# Editing a nanobody against a LytTR-type domain

The nanobody covers a largely helical surface of an HTH LytTR-type domain-containing protein from Portibacter, where hydrophobic side chains lie among charged and polar ones. Every structure and every change in binding here comes from computation, not measurement.

Target: MYSFVAFCITQNQDMKIINPLIRKEGEINLMTASKAKIKLISSNKIHIIHKADILYLSADSNYCKVVLKSGKKILCSQTLKSVQEKLKSPHFFRCHQSYVFNMNYLESVCSTMSELHLIDGTIVPISRSNRAELKSLLKIWFD

Starting nanobody: EVQLVESGGGLVQAGGSLRLSCVASGISLSYNVLAWYRQPPGNERDWVATILYDKTDYADSVKGRFTVSRDNAKNTLYLQMNSLEPEDTATYYCWDRTNLIWGQGTLVTVSS

Co-folded model of the target and the binder:
Amino acid sequence: MYSFVAFCITQNQDMKIINPLIRKEGEINLMTASKAKIKLISSNKIHIIHKADILYLSADSNYCKVVLKSGKKILCSQTLKSVQEKLKSPHFFRCHQSYVFNMNYLESVCSTMSELHLIDGTIVPISRSNRAELKSLLKIWFD
Amino acid sequence: EVQLVESGGGLVQAGGSLRLSCVASGISLSYNVLAWYRQPPGNERDWVATILYDKTDYADSVKGRFTVSRDNAKNTLYLQMNSLEPEDTATYYCWDRTNLIWGQGTLVTVSS
Repeated sequence: MYSFVAFCITQNQDMKIINPLIRKEGEINLMTASKAKIKLISSNKIHIIHKADILYLSADSNYCKVVLKSGKKILCSQTLKSVQEKLKSPHFFRCHQSYVFNMNYLESVCSTMSELHLIDGTIVPISRSNRAELKSLLKIWFD
Repeated sequence: EVQLVESGGGLVQAGGSLRLSCVASGISLSYNVLAWYRQPPGNERDWVATILYDKTDYADSVKGRFTVSRDNAKNTLYLQMNSLEPEDTATYYCWDRTNLIWGQGTLVTVSS
């Protein structure tokens, strides 16, 4: 199971938001086409959703709450770790023991790197141990 | 079976150099976000360096002393460590962030 990167933007425009992972469209498209969706299991339903619709994940005891950019919330019978492992995508960052967010929907990060804000206004904490890697990834991805 | 296997750790005097290798099997490292982490004795894992394509970045504590690189033909990630200090003593881990796979680790001990 391999990483998936797919952007609607693209390919022929030399914009400041061009991500190196999408620079080779053919190769990236091949990888992303086969892994664009994820199966999530709740108590009485199987959800088949696009990874691109996921805004963030949070831990809820032994369950994982998957929050979509639409505002829909799915309470999965799987752990945060288990769902994160199924995503297999460089865009999902474990920023905190209880949170994984989708970097495509990051709006801002506070100057102390203690919290981040998603495009829907959600505020997510960043644990101290994850701040350095996240700062580096933001530099690599958005330079 | 997908594996990352680190090697090249050992005992070295302060001021010395080591090169760590991380060989992947069962996956290709091309186009993946790869990183080195280290876990000092009794502490949490700390980020050391990241590489994606030809872009690299380093923790402040290792900038100018460590160099991360990749050889796609050998499916291998490297960490060149120069001017080693006792504070660099740790178990070093290879991390494929794209596939969420850790290596087993290789111990580096820097003695004064």

Numbering is sequential along each chain, not by an antibody scheme. Each mutant is compared with the parent, the best design so far.

## p.Leu52Thr/p.Asn99Trp

Q: What does shrinking a CDR2 residue while enlarging one in CDR3 do?

A: The mutant comes out behind in the prediction. The parent's Leu52 rests on target Ile140, and its Asn99 grazes target Lys88. Threonine offers less hydrophobic surface and tryptophan needs more room, but without a reliable pose neither can be blamed.

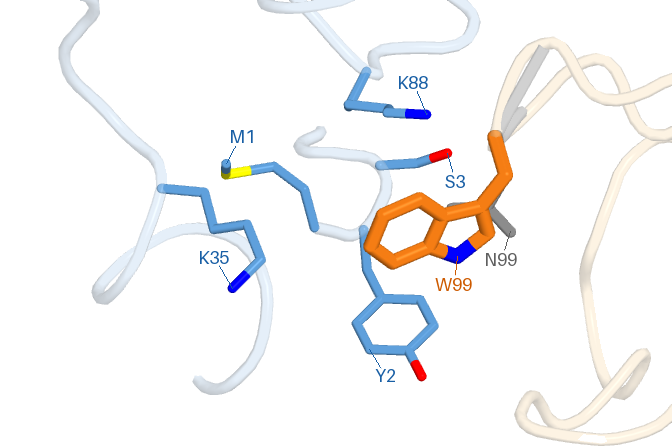
p.Asn99Trp near target Lys88, overlaid on the parent's pose, with old side chains gray, new ones orange and target residues blue. The close-ups each come from a single predicted structure, whose polar contacts are dashed; the description keeps to bonds found in a majority of the models.

## p.Trp95Lys/p.Arg97Glu/p.Thr98Leu

Q: How does CDR3 respond to rearranged charges?

A: The predicted effect is negative, and the pose is uncertain. Binder Arg97 forms a salt bridge with target Glu133, which glutamate would plausibly repel. Binder Trp95 and Thr98 touch the target only lightly, though their replacement may also contribute.

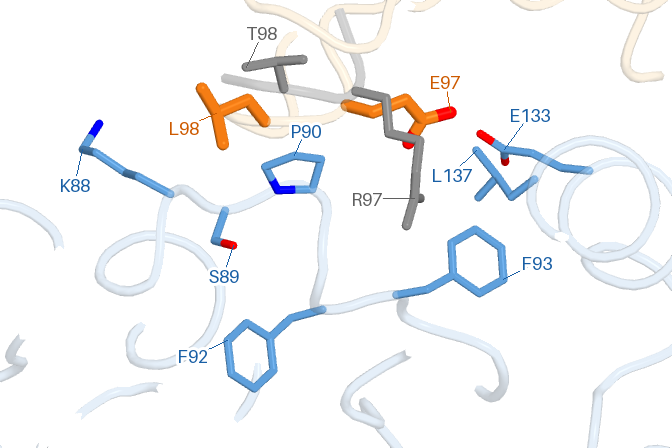
p.Arg97Glu/p.Thr98Leu with target Pro90, Phe93 and Glu133.

## p.Ser28Thr/p.Leu52His

Q: What follows from threonine in CDR1 and histidine in CDR2?

A: The modelled interface improves, and this mutant becomes the parent. Where binder Leu52 lay against target Ile140, His52 packs against and hydrogen-bonds to target Trp141 in a shifted pose. A polar ring suits an indole neighbor and probably explains the gain, since binder position 28 makes no lasting contact with either side chain.

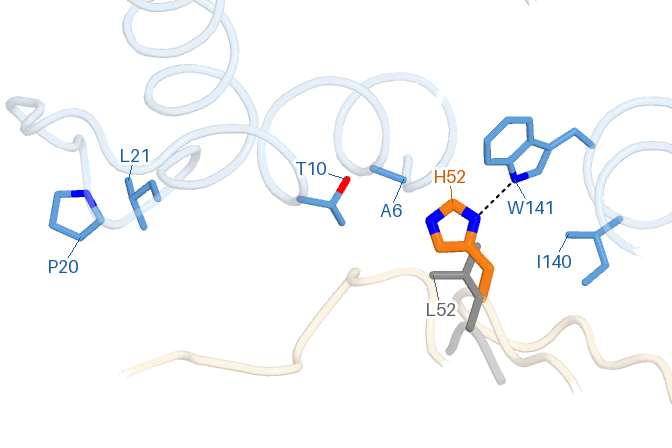
p.Leu52His with target Ile140 and Trp141.

## p.Val33Asn/p.Thr56Trp

Q: How does an amide in CDR1 combine with a large ring in CDR2?

A: The pair is predicted to be severely damaging. Binder Val33 sits on target Pro90, while binder Thr56 only brushes target Ile140. No dependable pose emerges, so the contacts leave the loss unexplained.

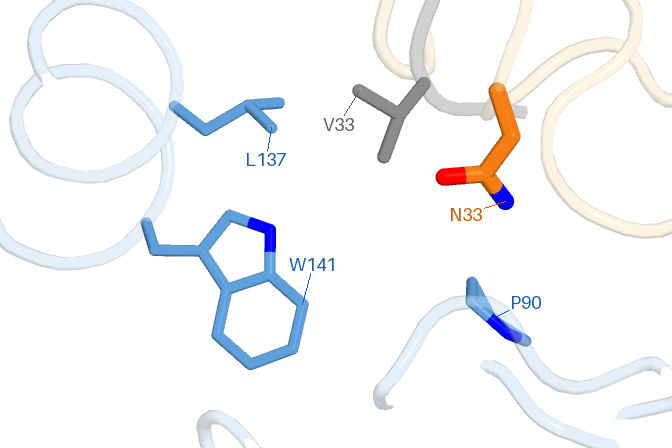
p.Val33Asn with target Pro90, Leu137 and Trp141.

## p.Thr50Ile/p.Thr98Lys

Q: What happens when threonines in CDR2 and CDR3 give way to larger residues?

A: The mutant falls far behind in the prediction and cannot be placed with confidence. Binder Thr50 and Thr98 lie against target Ile140 and Pro90, respectively. Isoleucine removes a hydroxyl, and lysine brings positive charge near target Lys88; either might be responsible.

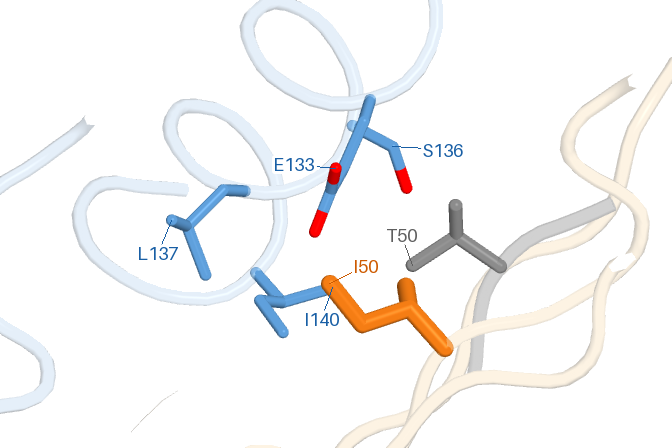
p.Thr50Ile with target Ser136, Leu137 and Ile140.

## p.Tyr31Asp/p.Val33Asn

Q: What is the effect of making CDR1 more polar?

A: It is computed to be strongly unfavorable, with no trustworthy pose. The edits replace binder Tyr31, which hydrogen-bonds to target Lys24, and Val33, which contacts target Pro90. Losing those contacts may matter, but their contributions cannot be separated.

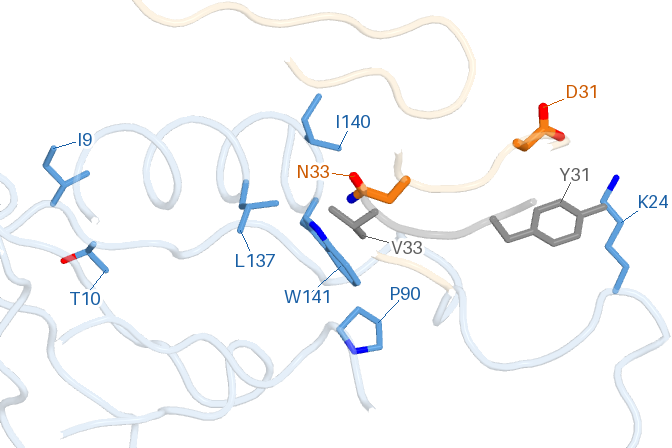
p.Tyr31Asp/p.Val33Asn with target Lys24, Pro90 and Trp141.

## p.His52Leu/p.Tyr53Gly/p.Arg97Gln

Q: How does restoring leucine fare alongside a CDR2 glycine and a neutral position 97?

A: The modelled interface deteriorates. Binder Leu52 contacts target Ile140 and Trp141 but lacks histidine's hydrogen bond. Binder Gln97 gives up the salt bridge to target Glu133, bonds to the backbone of target Phe92 instead of Pro90, and retains target Phe93. Binder position 53 has no stable contact, though glycine may loosen the loop.

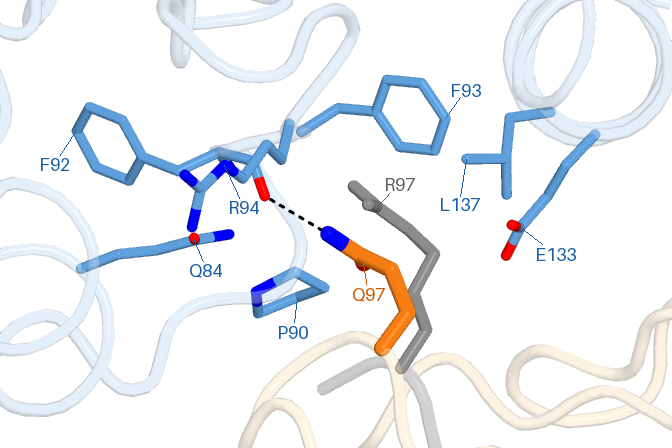
p.Arg97Gln with target Phe92, Phe93 and Glu133.

## p.Thr50Val/p.Thr98Ile/p.Leu100Val

Q: What do branched hydrophobic residues do across CDR2 and CDR3?

A: Their predicted effect is negative. Binder Ile98 adds target Lys88 to its Pro90 contact, and binder Val100 keeps target Gln84 and Glu85. However, the pose shifts, and binder Val50 only skims target Ile140, which binder Asp57 also stops packing against. Looser contact with that helix may outweigh the addition.

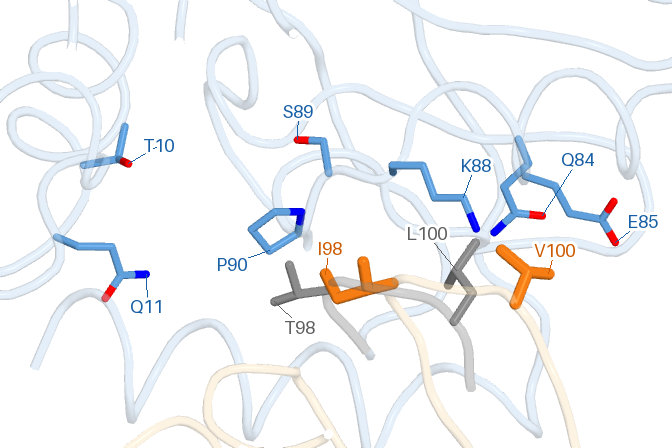
p.Thr98Ile/p.Leu100Val with target Gln84, Lys88 and Pro90.

## p.Asn99Leu/p.Leu100Met

Q: How do leucine and methionine fare late in CDR3?

A: They are predicted to be tolerated, with no clear gain, so the parent stays. Binder Leu99 newly reaches target Lys88, while binder Met100 keeps target Gln84 but loses Glu85. Binder Arg97 also loses its bond to the target Pro90 backbone. Gains and losses seem to cancel.

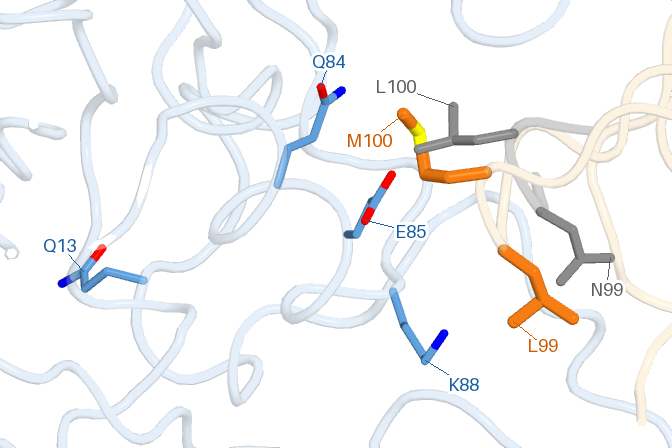
p.Asn99Leu/p.Leu100Met with target Gln84, Glu85 and Lys88.

## p.His52Arg/p.Asp57Tyr

Q: What comes of shifting CDR2 toward positive charge?

A: The result is computed to be highly unfavorable, and the pose is unresolved. Binder His52 bonds to target Trp141, while binder Asp57 bonds to target Ser136 and pairs with Lys139. Tyrosine cannot form that salt bridge, and arginine may fit the indole less well than histidine.

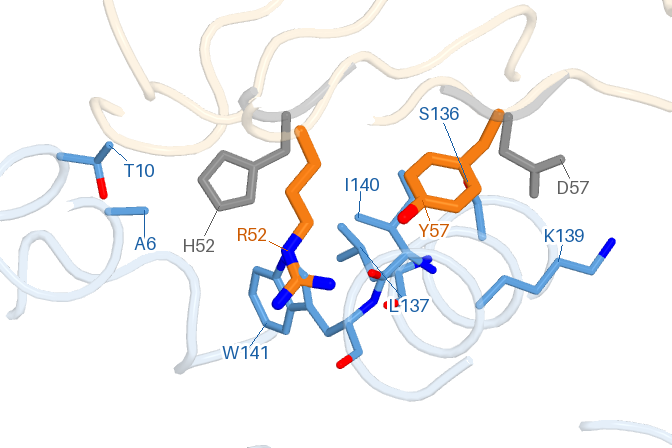
p.His52Arg/p.Asp57Tyr near target Lys139 and Trp141, overlaid on the parent's pose.

## p.Tyr53Gly/p.Arg97Gln/p.Leu100Asn

Q: What does a CDR2 glycine do together with two CDR3 amides?

A: The mutant comes out far behind in the prediction, lacking a credible pose. It sacrifices binder Arg97's salt bridge to target Glu133 and replaces binder Leu100, which leans on target Gln84 and Glu85. Lost packing or a more flexible CDR2 could also contribute.

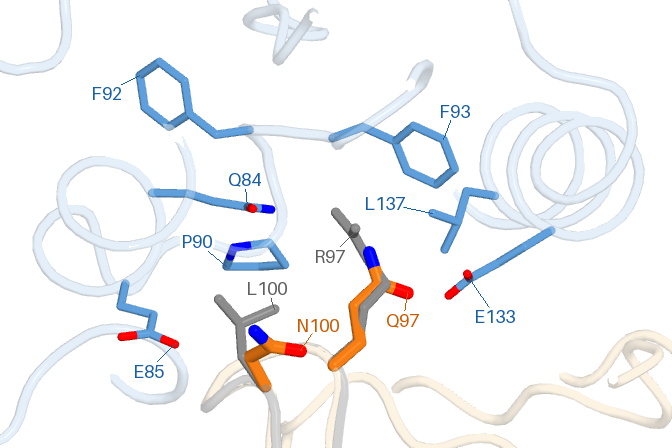
p.Arg97Gln/p.Leu100Asn near target Gln84 and Glu133, overlaid on the parent's pose.

## p.Ser30Glu/p.Val33Asn/p.Arg97Gln

Q: How do two polar CDR1 edits combine with glutamine in CDR3?

A: The combination is predicted to be strongly advantageous and becomes the parent. Binder Val33 simply packed against target Pro90; Asn33 hydrogen-bonds to that residue's backbone and to target Trp141, and also contacts Leu137. Binder Gln97 bonds to the target Phe92 backbone, while binder position 30 still has no steady contact. As the pose shifts, binder Thr50 takes over from Asp57 in bonding to target Ser136, and binder His52 loses its hydrogen bond.

Asn33 and Gln97 each appeared in losing mutants, so they may depend on each other. Removing arginine could free the Pro90 backbone for asparagine, although a role for Glu30 cannot be excluded.

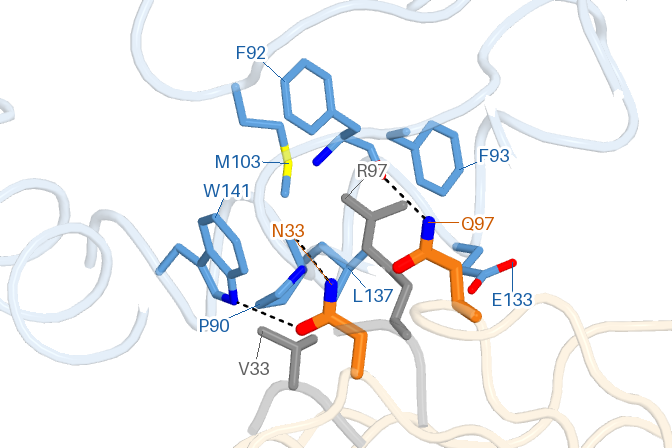
p.Val33Asn/p.Arg97Gln with target Pro90, Phe92 and Trp141.

## p.Asn33Phe/p.Thr98Ser

Q: What follows from a ring at position 33 and a smaller residue at 98?

A: The modelled interface deteriorates sharply. Binder Phe33 contacts target Phe93, Glu133 and Leu137 but cannot make asparagine's hydrogen bonds. Binder Ser98 leaves the target Lys88–Pro90 loop, and framework Tyr37 and Trp47 lose packing against target Glu133. The ring may force this rearrangement, which binder Tyr31's new loop contacts do not offset.

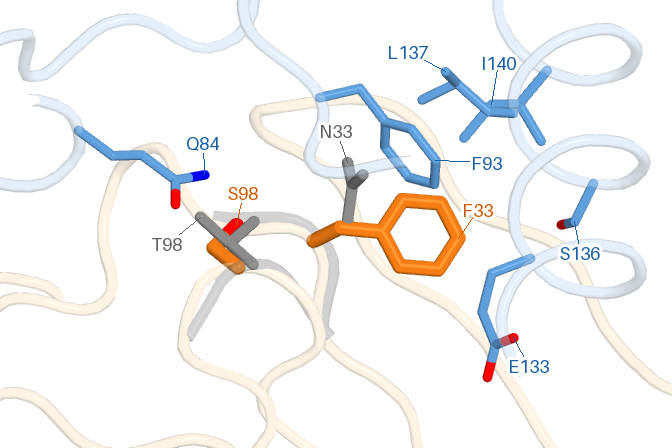
p.Asn33Phe/p.Thr98Ser near target Phe93 and Leu137, with the old binder overlaid on the new pose.

## p.Tyr31Asp/p.Thr56Trp

Q: What do these CDR1 and CDR2 edits do in the current parent?

A: The mutant comes out ahead in the prediction and is carried forward. Before and after, binder positions 31 and 56 merely graze target Pro90 and Ile140, respectively, so contacts do not explain the gain. Both edits lost earlier alongside Asn33 in a parent with Ser30 and Arg97, suggesting that background matters.

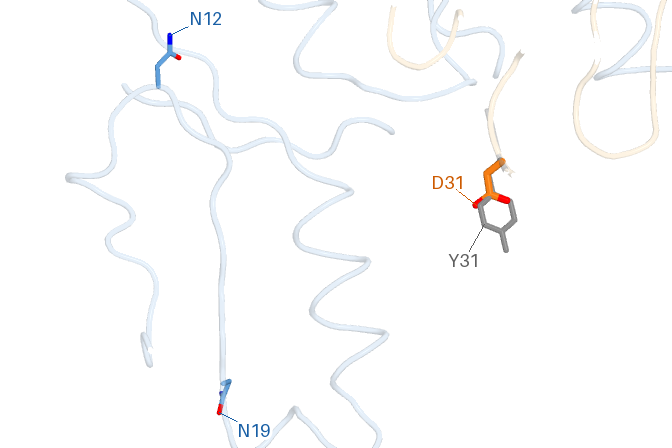
p.Tyr31Asp with target Asn12 and Asn19.

## p.Ile51Thr/p.Leu100Phe

Q: How does a polar CDR2 edit pair with an aromatic one in CDR3?

A: The pair is computed to be unfavorable. Binder Phe100 keeps target Gln84 but trades Glu85 for Arg94, and binder position 51 still just brushes target Ile140. Binder Thr50 loses its bond to target Ser136, though binder Lys55 and Asp57 gain hydrogen bonds. These exchanges reveal no clear cause.

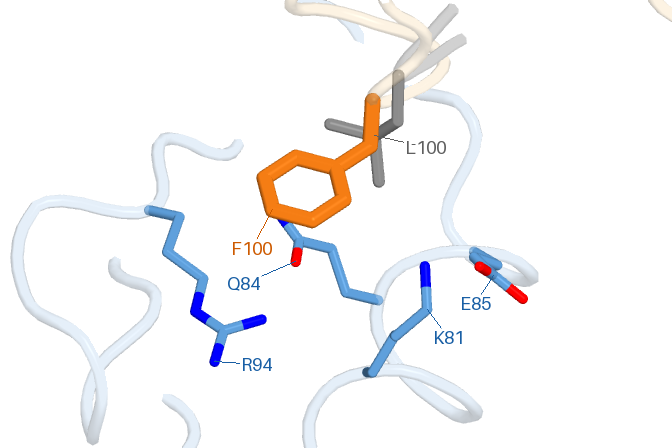
p.Leu100Phe with target Gln84, Glu85 and Arg94.

## p.Asn33Gln/p.Ile51Met/p.Leu100Trp

Q: What happens with a longer side chain in each CDR?

A: The predicted effect is strongly negative, with no convincing pose. Glutamine's extra methylene may misplace the amide that binder Asn33 holds between target Pro90 and Trp141. Tryptophan could also crowd target Gln84 and Glu85, and Met51 might disturb the binder's own packing.

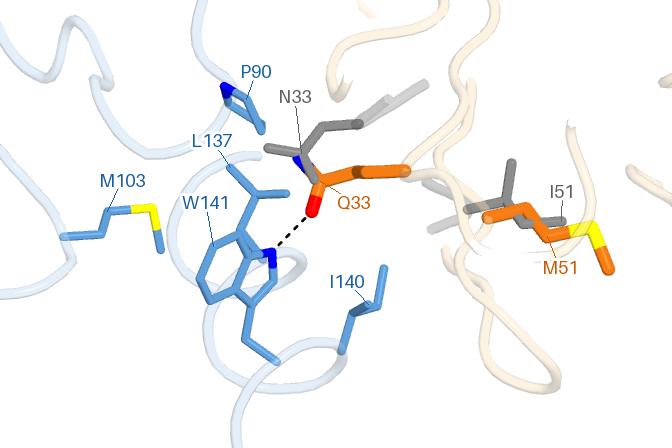
p.Asn33Gln/p.Ile51Met with target Pro90, Ile140 and Trp141.

## p.Ala35His/p.Thr50Ser

Q: What does enlarging a CDR1 residue while trimming one in CDR2 do?

A: It is predicted to be very damaging, and the pose becomes doubtful. Binder Ala35 lies near target Glu133, where histidine may lack room. Serine keeps the hydroxyl with which binder Thr50 bonds to target Ser136, but drops a methyl that probably helps it pack against Leu137 and Ile140.

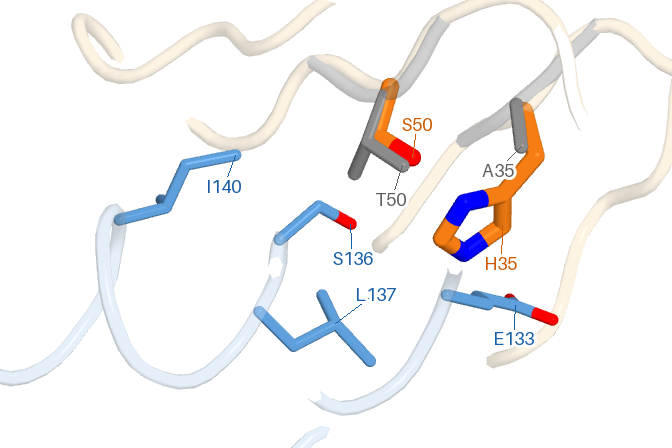
p.Ala35His/p.Thr50Ser near target Glu133 and Ile140, overlaid on the parent's pose.

## The resulting design

The best design carries p.Ser28Thr/p.Ser30Glu/p.Tyr31Asp/p.Val33Asn/p.Leu52His/p.Thr56Trp/p.Arg97Gln. It comes out far ahead of the start in the prediction, with a confidently modelled interface.

Final nanobody: EVQLVESGGGLVQAGGSLRLSCVASGITLEDNNLAWYRQPPGNERDWVATIHYDKWDYADSVKGRFTVSRDNAKNTLYLQMNSLEPEDTATYYCWDQTNLIWGQGTLVTVSS

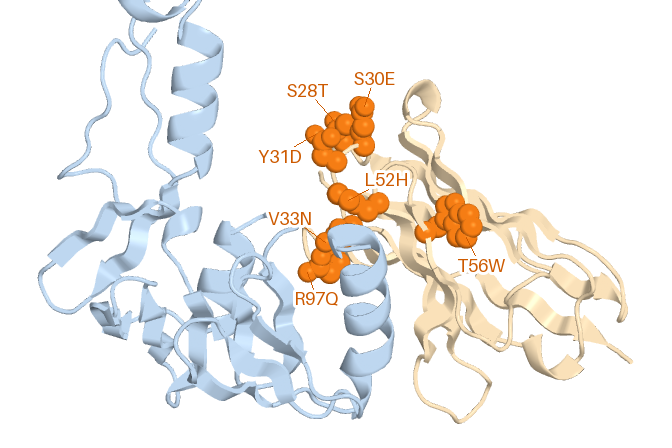
The final complex, with the target pale blue, the binder pale orange and side chains differing from the start as orange spheres.

## What this target wants

The predictions favor short, well-placed polar groups supported by packing. Binder Asn33 bridges the target's Pro90 backbone and Trp141, best accompanied by binder Gln97 at target Phe92 and Phe93. That arrangement, with Glu30, outperforms the one with arginine's salt bridge.

Along the target's C-terminal helix, they favor binder Thr50, with a hydroxyl for Ser136 and a methyl near Leu137 and Ile140; binder His52 against Ile140 and Trp141; and acidic binder Asp57 opposite Lys139. Framework Tyr37 and Trp47 cover target Glu133, to which binder Trp95 also bonds. Binder Thr98 rests on target Ser89 and Pro90, and a medium-sized aliphatic residue at binder position 100 suits target Gln84.

The predictions discourage larger residues at binder positions 33 and 35, replacing Thr50 or Asp57, an acid at 97 and rings at 100. These cautions are inferences from grouped edits, and an edit that loses in one combination can still belong to a winning one.